Target, a DUF306 domain-containing protein from Ascidiaceihabitans: MKYLAFVLAFYATACTSDDVSQYDSTADTVWTLVTLDGTPFPAKATLTFPTSGQLAGRAPCNAYRAEQTAPYPAFAAGPILSTKAACPNLPLEQRYLKALGEVTHADITKTTLILTSTNGRTLQFKPDD

Starting minibinder, 76 residues: SPGVMERLRRFFRENREEFGEYADQFLEFLENKEPEDFSDRQIEGMYNFLEDYILVIDDLRSYAEEFEELLRELAQ

Modelled complex:
């Protein structure tokens, strides 16, 4: 009976998963988009991981948020909820948010966040400021 | 006669003051590249920079014709 208890306790610790928020070196990092698909992104877009399972930020016109519960290095934004302001950069916002919904892999370091998809999509971020 | 890649890099190098850090980002993107190295998404990204940035900003609009010509050659 004692070894069955040890086996069950060991099993329970193997079920945890860590999403990309656990690898963000500080909980307060604001990631600023530098390039989309290798070319400069000429508007402000930011991405944060305010808590496990969540992402949020500012797109060029709107604030946005989504669930992100995939285990690192996987990445999967759930349905993106955004405010609905119109501004001159709306085409760039639409391109950013569409790309964010397509990426499936994250590579995070202290100085870079790179989100990619299997179909050639790439988002490159740096820490803000 | 320089090829399209040399002319595209020169475009950003010569206009660095006008494009600022975006010129530097483009020069990094174009480094050691040939036309066949660009995916359709990367070509589209360069056209998006033309359409959503160069053509929109008054001080940059005069660069649009040269950049678009270079993109057409690149995409062939």
């Amino acid at each position: 009976m004692k070894y069955l208890a040890f086996v069950l306790a060991f099993y329970a610790t193997a079920c945890t998963s860590d999403d990309v928020s656990q690898y963000d070196s500080t909980a307060d990092t604001v990631w600023t988009l530098v390039t989309l698909d290798g070319t400069p992104f000429p508007a402000k877009a930011t991405l944060t991981f305010p808590t496990s399972g969540q992402l949020a930020g500012r797109a060029p016109c709107n604030a946005y948020r989504a669930e992100q519960t995939a285990p690192y290095p996987a990445f999967a934004a759930g349905p993106i909820l955004s405010t609905k302001a119109a501004c001159p950069n709306l085409p760039l916002e639409q391109r950013y948010l569409k790309a964010l919904g397509e990426v499936t892999h994250a590579d995070i370091t202290k100085t870079t966040l790179i989100l990619t998809s299997t179909n050639g999509r790439t988002l490159q971020f740096k820490p803000d400021d | 006669s320089p090829g399209v890649m040399e002319r595209l890099r020169r475009f950003f190098r010569e206009n660095r003051e006008e494009f600022g850090e975006y010129a530097d980002q483009f020069l990094e993107f174009l480094e050691n590249k040939e036309p066949e190295d660009f995916s359709d998404r990367q070509i589209e990204g360069m056209y998006n920079f033309l359409e959503d940035y160069i053509l929109v900003i008054d001080d940059l609009r005069s660069y649009a014709e040269e950049f678009e010509e270079l993109l057409r050659e690149l995409a062939q």

The site centred on a target loop running from Asp37 to Pro42. Binder helix 2 lay against it through Tyr22, Gln25, Phe26 and Phe29, while helix 3 added Phe49 and Tyr53. Also on helix 3, Arg41 reached the target's Asp37 and Asn119 to Arg121, and Asn48 and Asp52 met a target helix carrying Leu92 and Arg95. All structures and binding changes here were computed by a model, not measured.

F29I+M46H+F49Y was predicted to weaken binding greatly. The binder's Phe29 had rested on target Gly38 and Thr39, and Phe49 on Pro40 and Pro42, while Met46 only grazed Thr39. Removing one ring and adding polar groups nearby may have spoiled the fit to the loop, but the mutant could not be placed reliably.

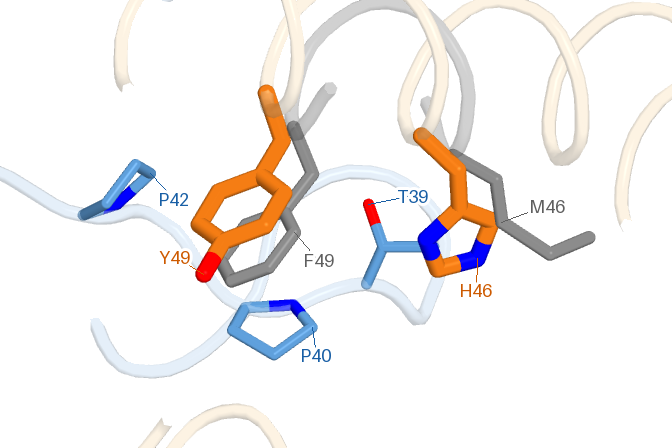
F49Y+M46H overlaid on the earlier pose, with old side chains gray, new ones orange and target Thr39, Pro40 and Pro42 blue. These views use one predicted model apiece and draw its polar contacts as dashes; a bond that most other predictions lack is treated as absent in the text.

For Y22K+F29M+Y53V, the model expected binding to fall steeply. Both binder tyrosines had touched target Pro42, and Tyr22 also covered Pro40. Aromatic faces stack well on proline, so losing them along with Phe29 plausibly left too little flat surface against the loop.

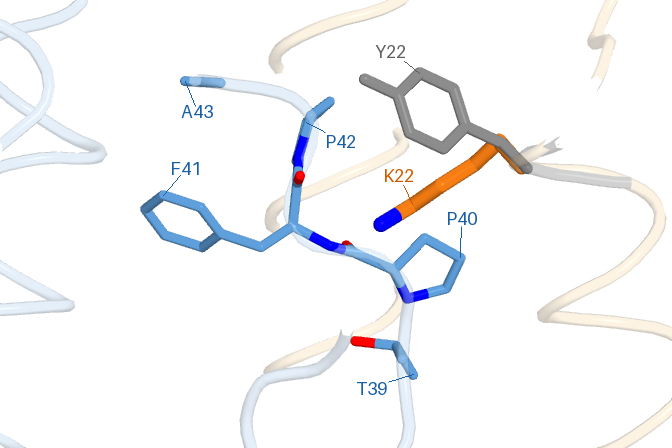
Y22K overlaid on the earlier pose, beside target Thr39 to Ala43.

Introducing F29Y+Q42E+Y53F sharply lowered predicted affinity. These modest swaps added a hydroxyl near target Gly38, removed one near Pro42 and put an acid near Asp37. Charge repulsion may have contributed, though there was no dependable pose to check it against.

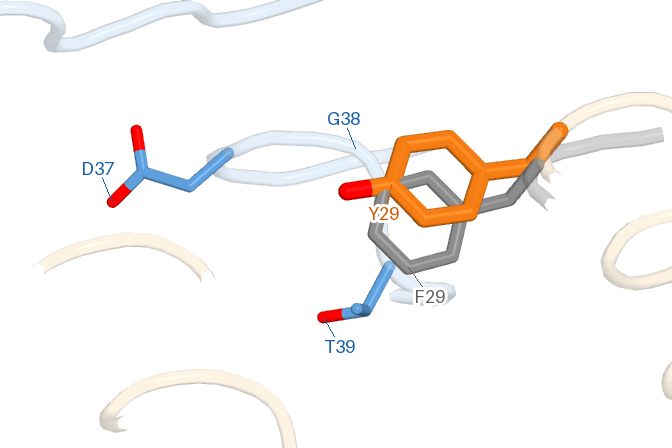
F29Y overlaid on the earlier pose, near target Asp37, Gly38 and Thr39.

Had the binder taken on Q25R+F29Y+E51A, the expected result would have been a large loss of binding. Gln25 had lain against target Val34 and Pro40, and Glu51 had just brushed Arg95. The mutant put larger side chains beside the loop and removed an acid near that arginine, and either could have hurt.

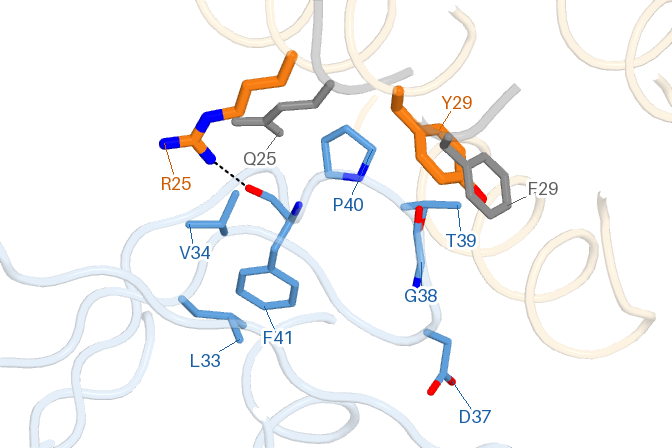
F29Y+Q25R with target Val34 and Asp37 to Phe41.

Relative to the current lead, still the starting design, F26L+Q42Y greatly weakened the modelled association. Binder Phe26 had covered target Thr39 and Pro40, whereas Gln42 hardly reached the loop. A branched leucine may have fitted poorly, or the bulky tyrosine may have lacked room.

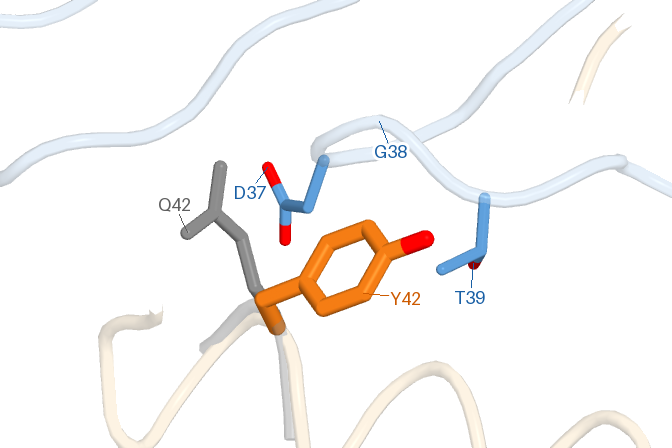
Q42Y overlaid on the earlier pose, by target Asp37, Gly38 and Thr39.

Q25K+F26Y+S62P came out as a predicted improvement on the current lead. Binder Lys25 and Tyr26 stayed on target Pro40 but let go of Val34 and Thr39, respectively. Position 62, in helix 4, had no lasting target contact before or after.

Their neighbours in the binder shifted too: Arg41 gained a salt bridge to target Asp37, Gln42 settled against Gly38, Phe29 traded Gly38 for Pro40, and Tyr22 left Pro40. This reseating may explain the gain, though no single swap could be credited. All three were carried forward.

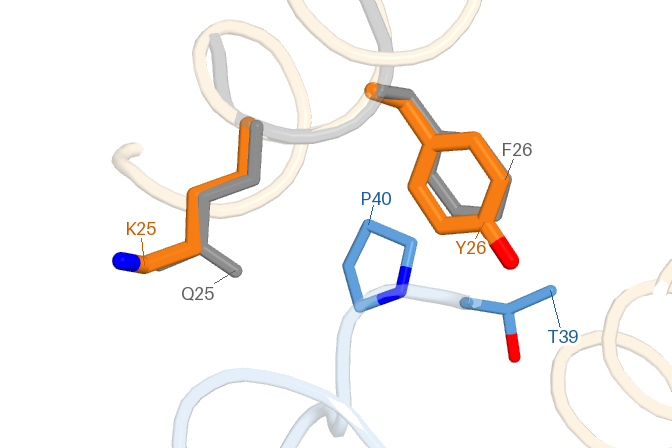
F26Y+Q25K at target Thr39 and Pro40, with the old binder overlaid on the new pose.

Y22F+F29V+Q42R was predicted to weaken binding severely. In the new lead, Tyr22 met target Pro42, Phe29 lay over Thr39 and Pro40, and Gln42 touched Gly38 and Thr39. Valine probably could not span what the ring had covered, although the missing hydroxyl and the added charge were also suspects.

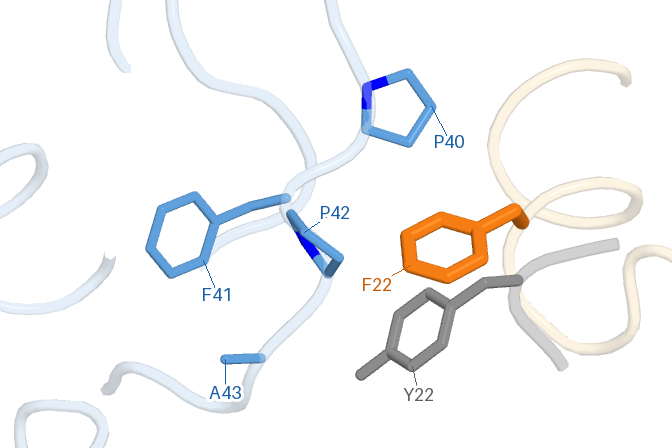
Y22F beside target Pro40 to Ala43.

For Q42K+F49L, the model expected a large fall in binding. The swaps put a charge where binder Gln42 had lain against target Gly38 and Thr39, and a smaller hydrophobic side chain opposite Pro42. Lysine is costly to shield from water, which offered one explanation, but the contacts did not settle the cause.

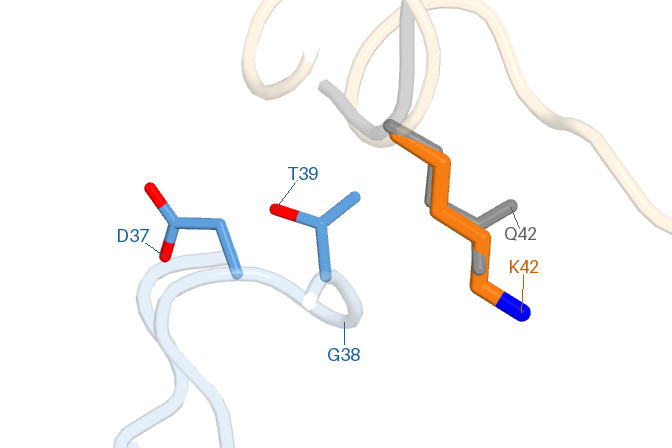
Q42K near target Asp37, Gly38 and Thr39.

Introducing Y22M+R41Y+Y53E cut predicted affinity heavily. Binder Arg41 had paired with target Asp37 and hydrogen-bonded to the backbone of Asn119 and Gly120, an arrangement tyrosine was unlikely to reproduce. The mutant also gave up both tyrosines on the target's nonpolar Pro42, one of them for an acid.

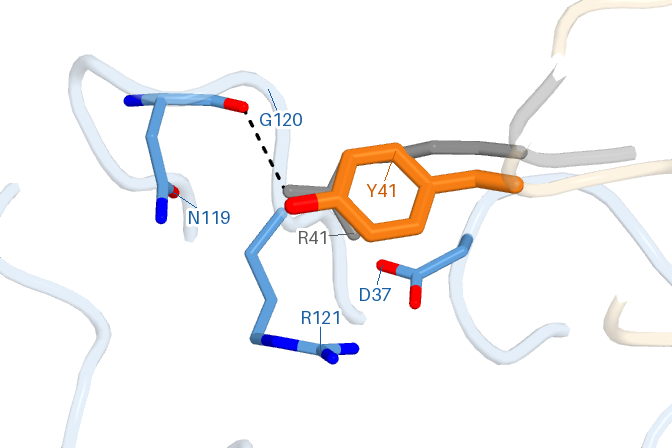
R41Y among target Asp37, Asn119, Gly120 and Arg121.

Had the binder adopted F29E+R41K+N48A, the predicted result would have been a major loss. Lysine kept the charge at 41 but lacked arginine's broad hydrogen-bonding head. Glutamate seemed a poor replacement for a ring on target Thr39 and Pro40, and alanine offered Arg95 less than Asn48 had.

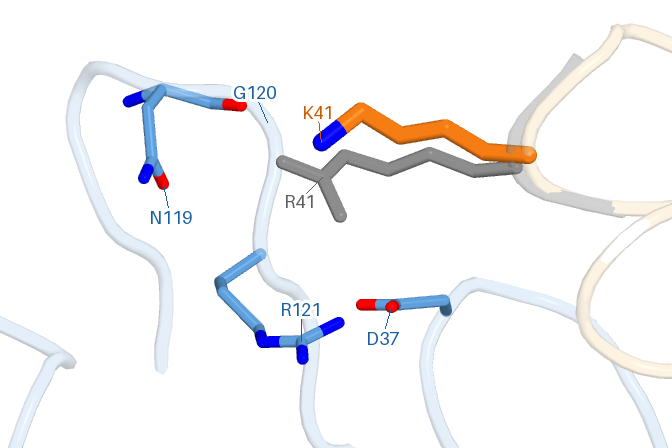
R41K overlaid on the earlier pose, with target Asp37 and Asn119 to Arg121.

Relative to the current lead, F29Y+R41A left the computed association far weaker. Alanine could supply neither the salt bridge to target Asp37 nor side-chain hydrogen bonds to Asn119 and Gly120. However, F29Y had already appeared in heavy losses, so the blame could not go to position 41 alone.

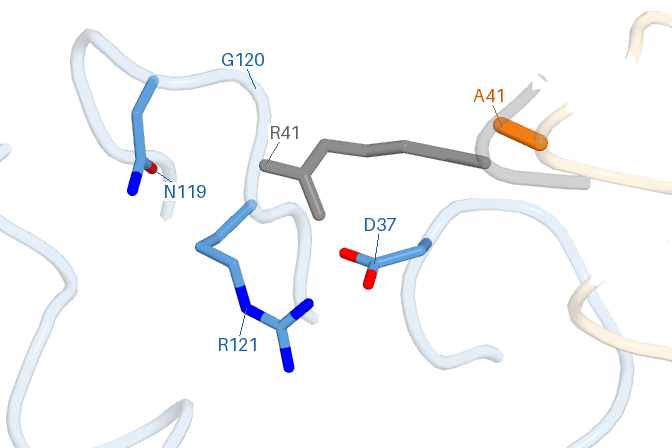
R41A facing target Asp37 and Asn119 to Arg121.

R41E+Q42Y came out as a large predicted regression. Binder Arg41 had sat close to target Arg121, so reversing its charge removed a possible repulsion. It also set an acid beside target Asp37, which may have cost more, while tyrosine added bulk near Gly38 and Thr39.

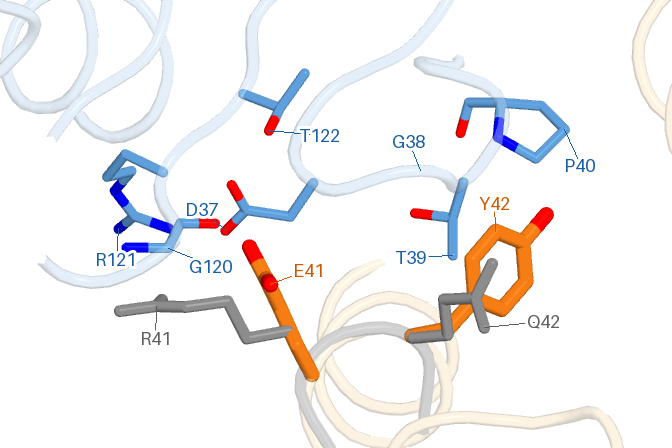
R41E+Q42Y overlaid on the earlier pose, between target Asp37 to Pro40 and Gly120 to Thr122.

R41D+Y53H+V56Y was predicted to weaken binding drastically. Aspartate brought the same potential conflict with target Asp37, with even less reach. Further along binder helix 3, a smaller, more polar ring replaced Tyr53 at target Pro42, and a large one replaced Val56 at Pro88. No trustworthy pose emerged to separate these effects.

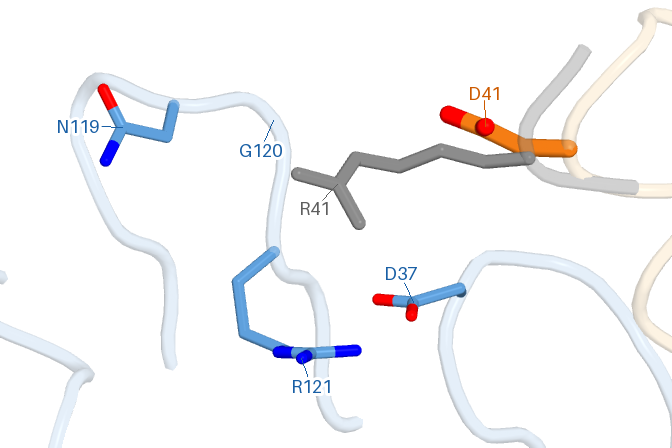
R41D with target Asp37 and Asn119 to Arg121.

For R41A+D52N, the model expected binding to drop sharply. Besides truncating Arg41, this mutant neutralised binder Asp52, which rested on target Pro91 and Leu92 and had paired with Arg95 in the starting design. Helix 3 may thus have lost attraction on both sides of the site.

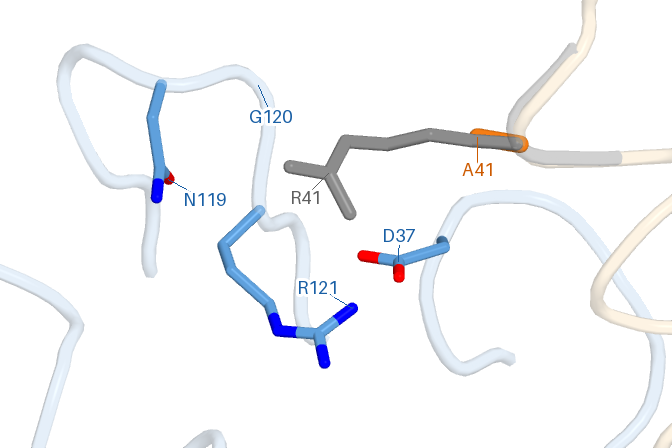
R41A overlaid on the earlier pose, near target Asp37 and Asn119 to Arg121.

Introducing F29M+Q42L+D52E greatly lowered expected affinity. Glutamate kept the charge at binder position 52, but its extra length may have fitted badly against target Pro91 and Leu92. Losing the Phe29 ring and the Gln42 amide, both beside target Thr39, was an equally plausible cause.

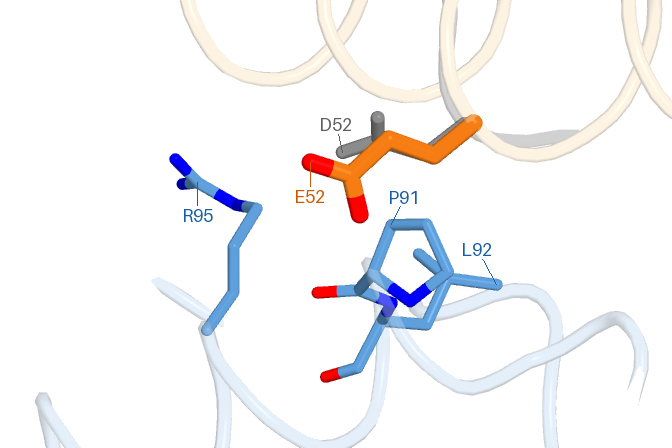
D52E overlaid on the earlier pose, against target Pro91, Leu92 and Arg95.

Had the binder taken on Y26F+F29Y+N48Q, the modelled result would have been much weaker binding. Position 26 merely regained its original ring opposite target Pro40, while 29 acquired a hydroxyl and 48 a longer amide beside Arg95. The lead's contacts did not explain so large an effect from such small changes.

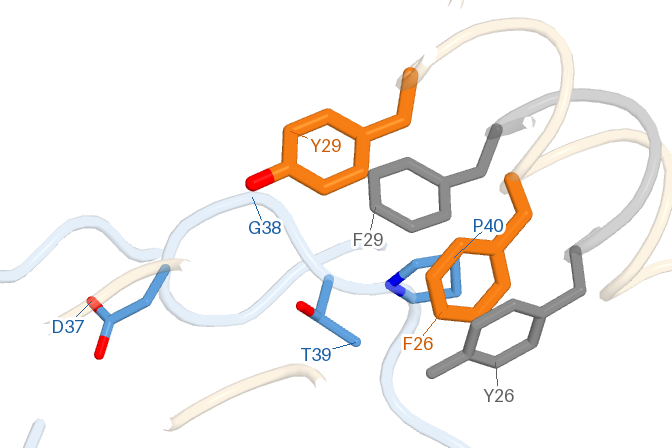
F29Y+Y26F along target Asp37 to Pro40.

Relative to the current lead, Y26M+F49L greatly strengthened the predicted association. Binder Met26 still touched target Pro40, and Leu49 still touched Pro42. The gains came at binder Tyr22, which now lay against Pro40 and Phe41 and hydrogen-bonded to the Pro40 backbone. Replacing two bulky rings with smaller aliphatic side chains may have let it settle onto the loop.

In exchange, binder Lys25 left target Pro40, Phe29 left Thr39, and Arg41 lost its salt bridge to Asp37, so that bridge appeared dispensable. Both swaps were kept. Since F49L had fared badly alongside Q42K, either the lysine caused that earlier loss or Leu49 needed Met26 as a partner.

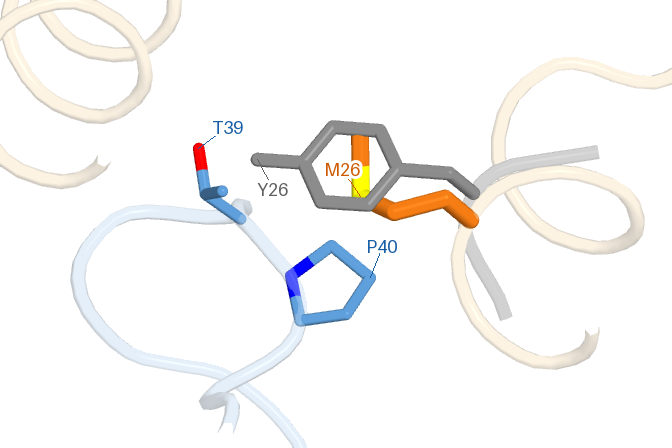
Y26M beside target Thr39 and Pro40.

R41N+Q42A came out as a predicted regression from the current lead. Binder Asn41 kept the hydrogen bond to the backbone of target Asn119 and the contact with Gly120, but no longer lay against Asp37. Position 42 remained marginal, and binder Met46 and Leu49 gained contact with target Thr39. Asparagine apparently did only part of arginine's job, and neither swap was kept.

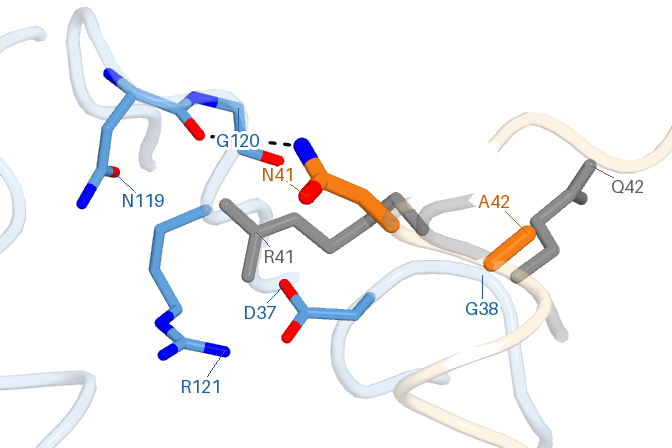
R41N+Q42A with target Asp37, Gly38 and Asn119 to Arg121.

The best design overall carried Q25K+F26M+F49L+S62P and was predicted to bind far better than the start: SPGVMERLRRFFRENREEFGEYADKMLEFLENKEPEDFSDRQIEGMYNLLEDYILVIDDLRPYAEEFEELLRELAQ

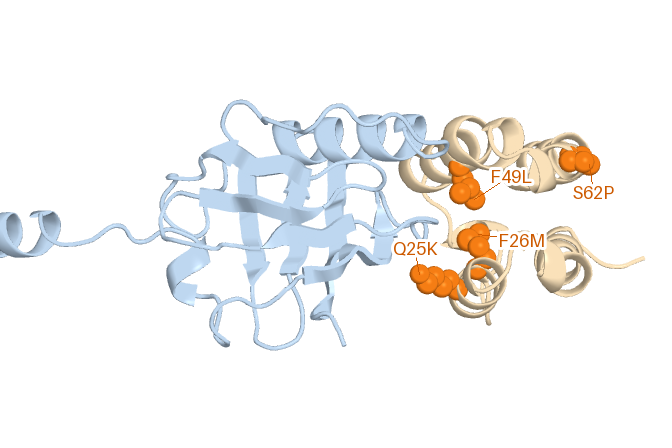
The whole final complex, with the target pale blue, the binder pale orange and side chains that differ from the start as orange spheres.

For this target, the predictions favored a snug nonpolar cover over Pro40 and Pro42. The binder supplied it with aromatic rings at Tyr22, Phe29 and Tyr53 and aliphatic side chains at Met26 and Leu49, with Tyr22 also hydrogen-bonding to the loop's backbone. On one flank, they favored a long hydrogen-bond donor, Arg41, reaching target Asp37, Asn119 and Gly120 despite the nearby Arg121. On the other, they favored an amide at binder position 48 and acids at 51 and 52 around target Arg95, with hydrophobic Val56 and Ile57 against target Pro91 and Pro88.

The changes to avoid, by the same predictions, were replacing binder Tyr22, Phe29 or Tyr53, even with a similar ring, shortening Arg41 or reversing its charge, adding charge or bulk at 42, and disturbing the partners of target Arg95. Every mutant combined several swaps, so these preferences were inferred from combinations, and as F49L showed, the same swap could appear in both a heavy loss and a large gain.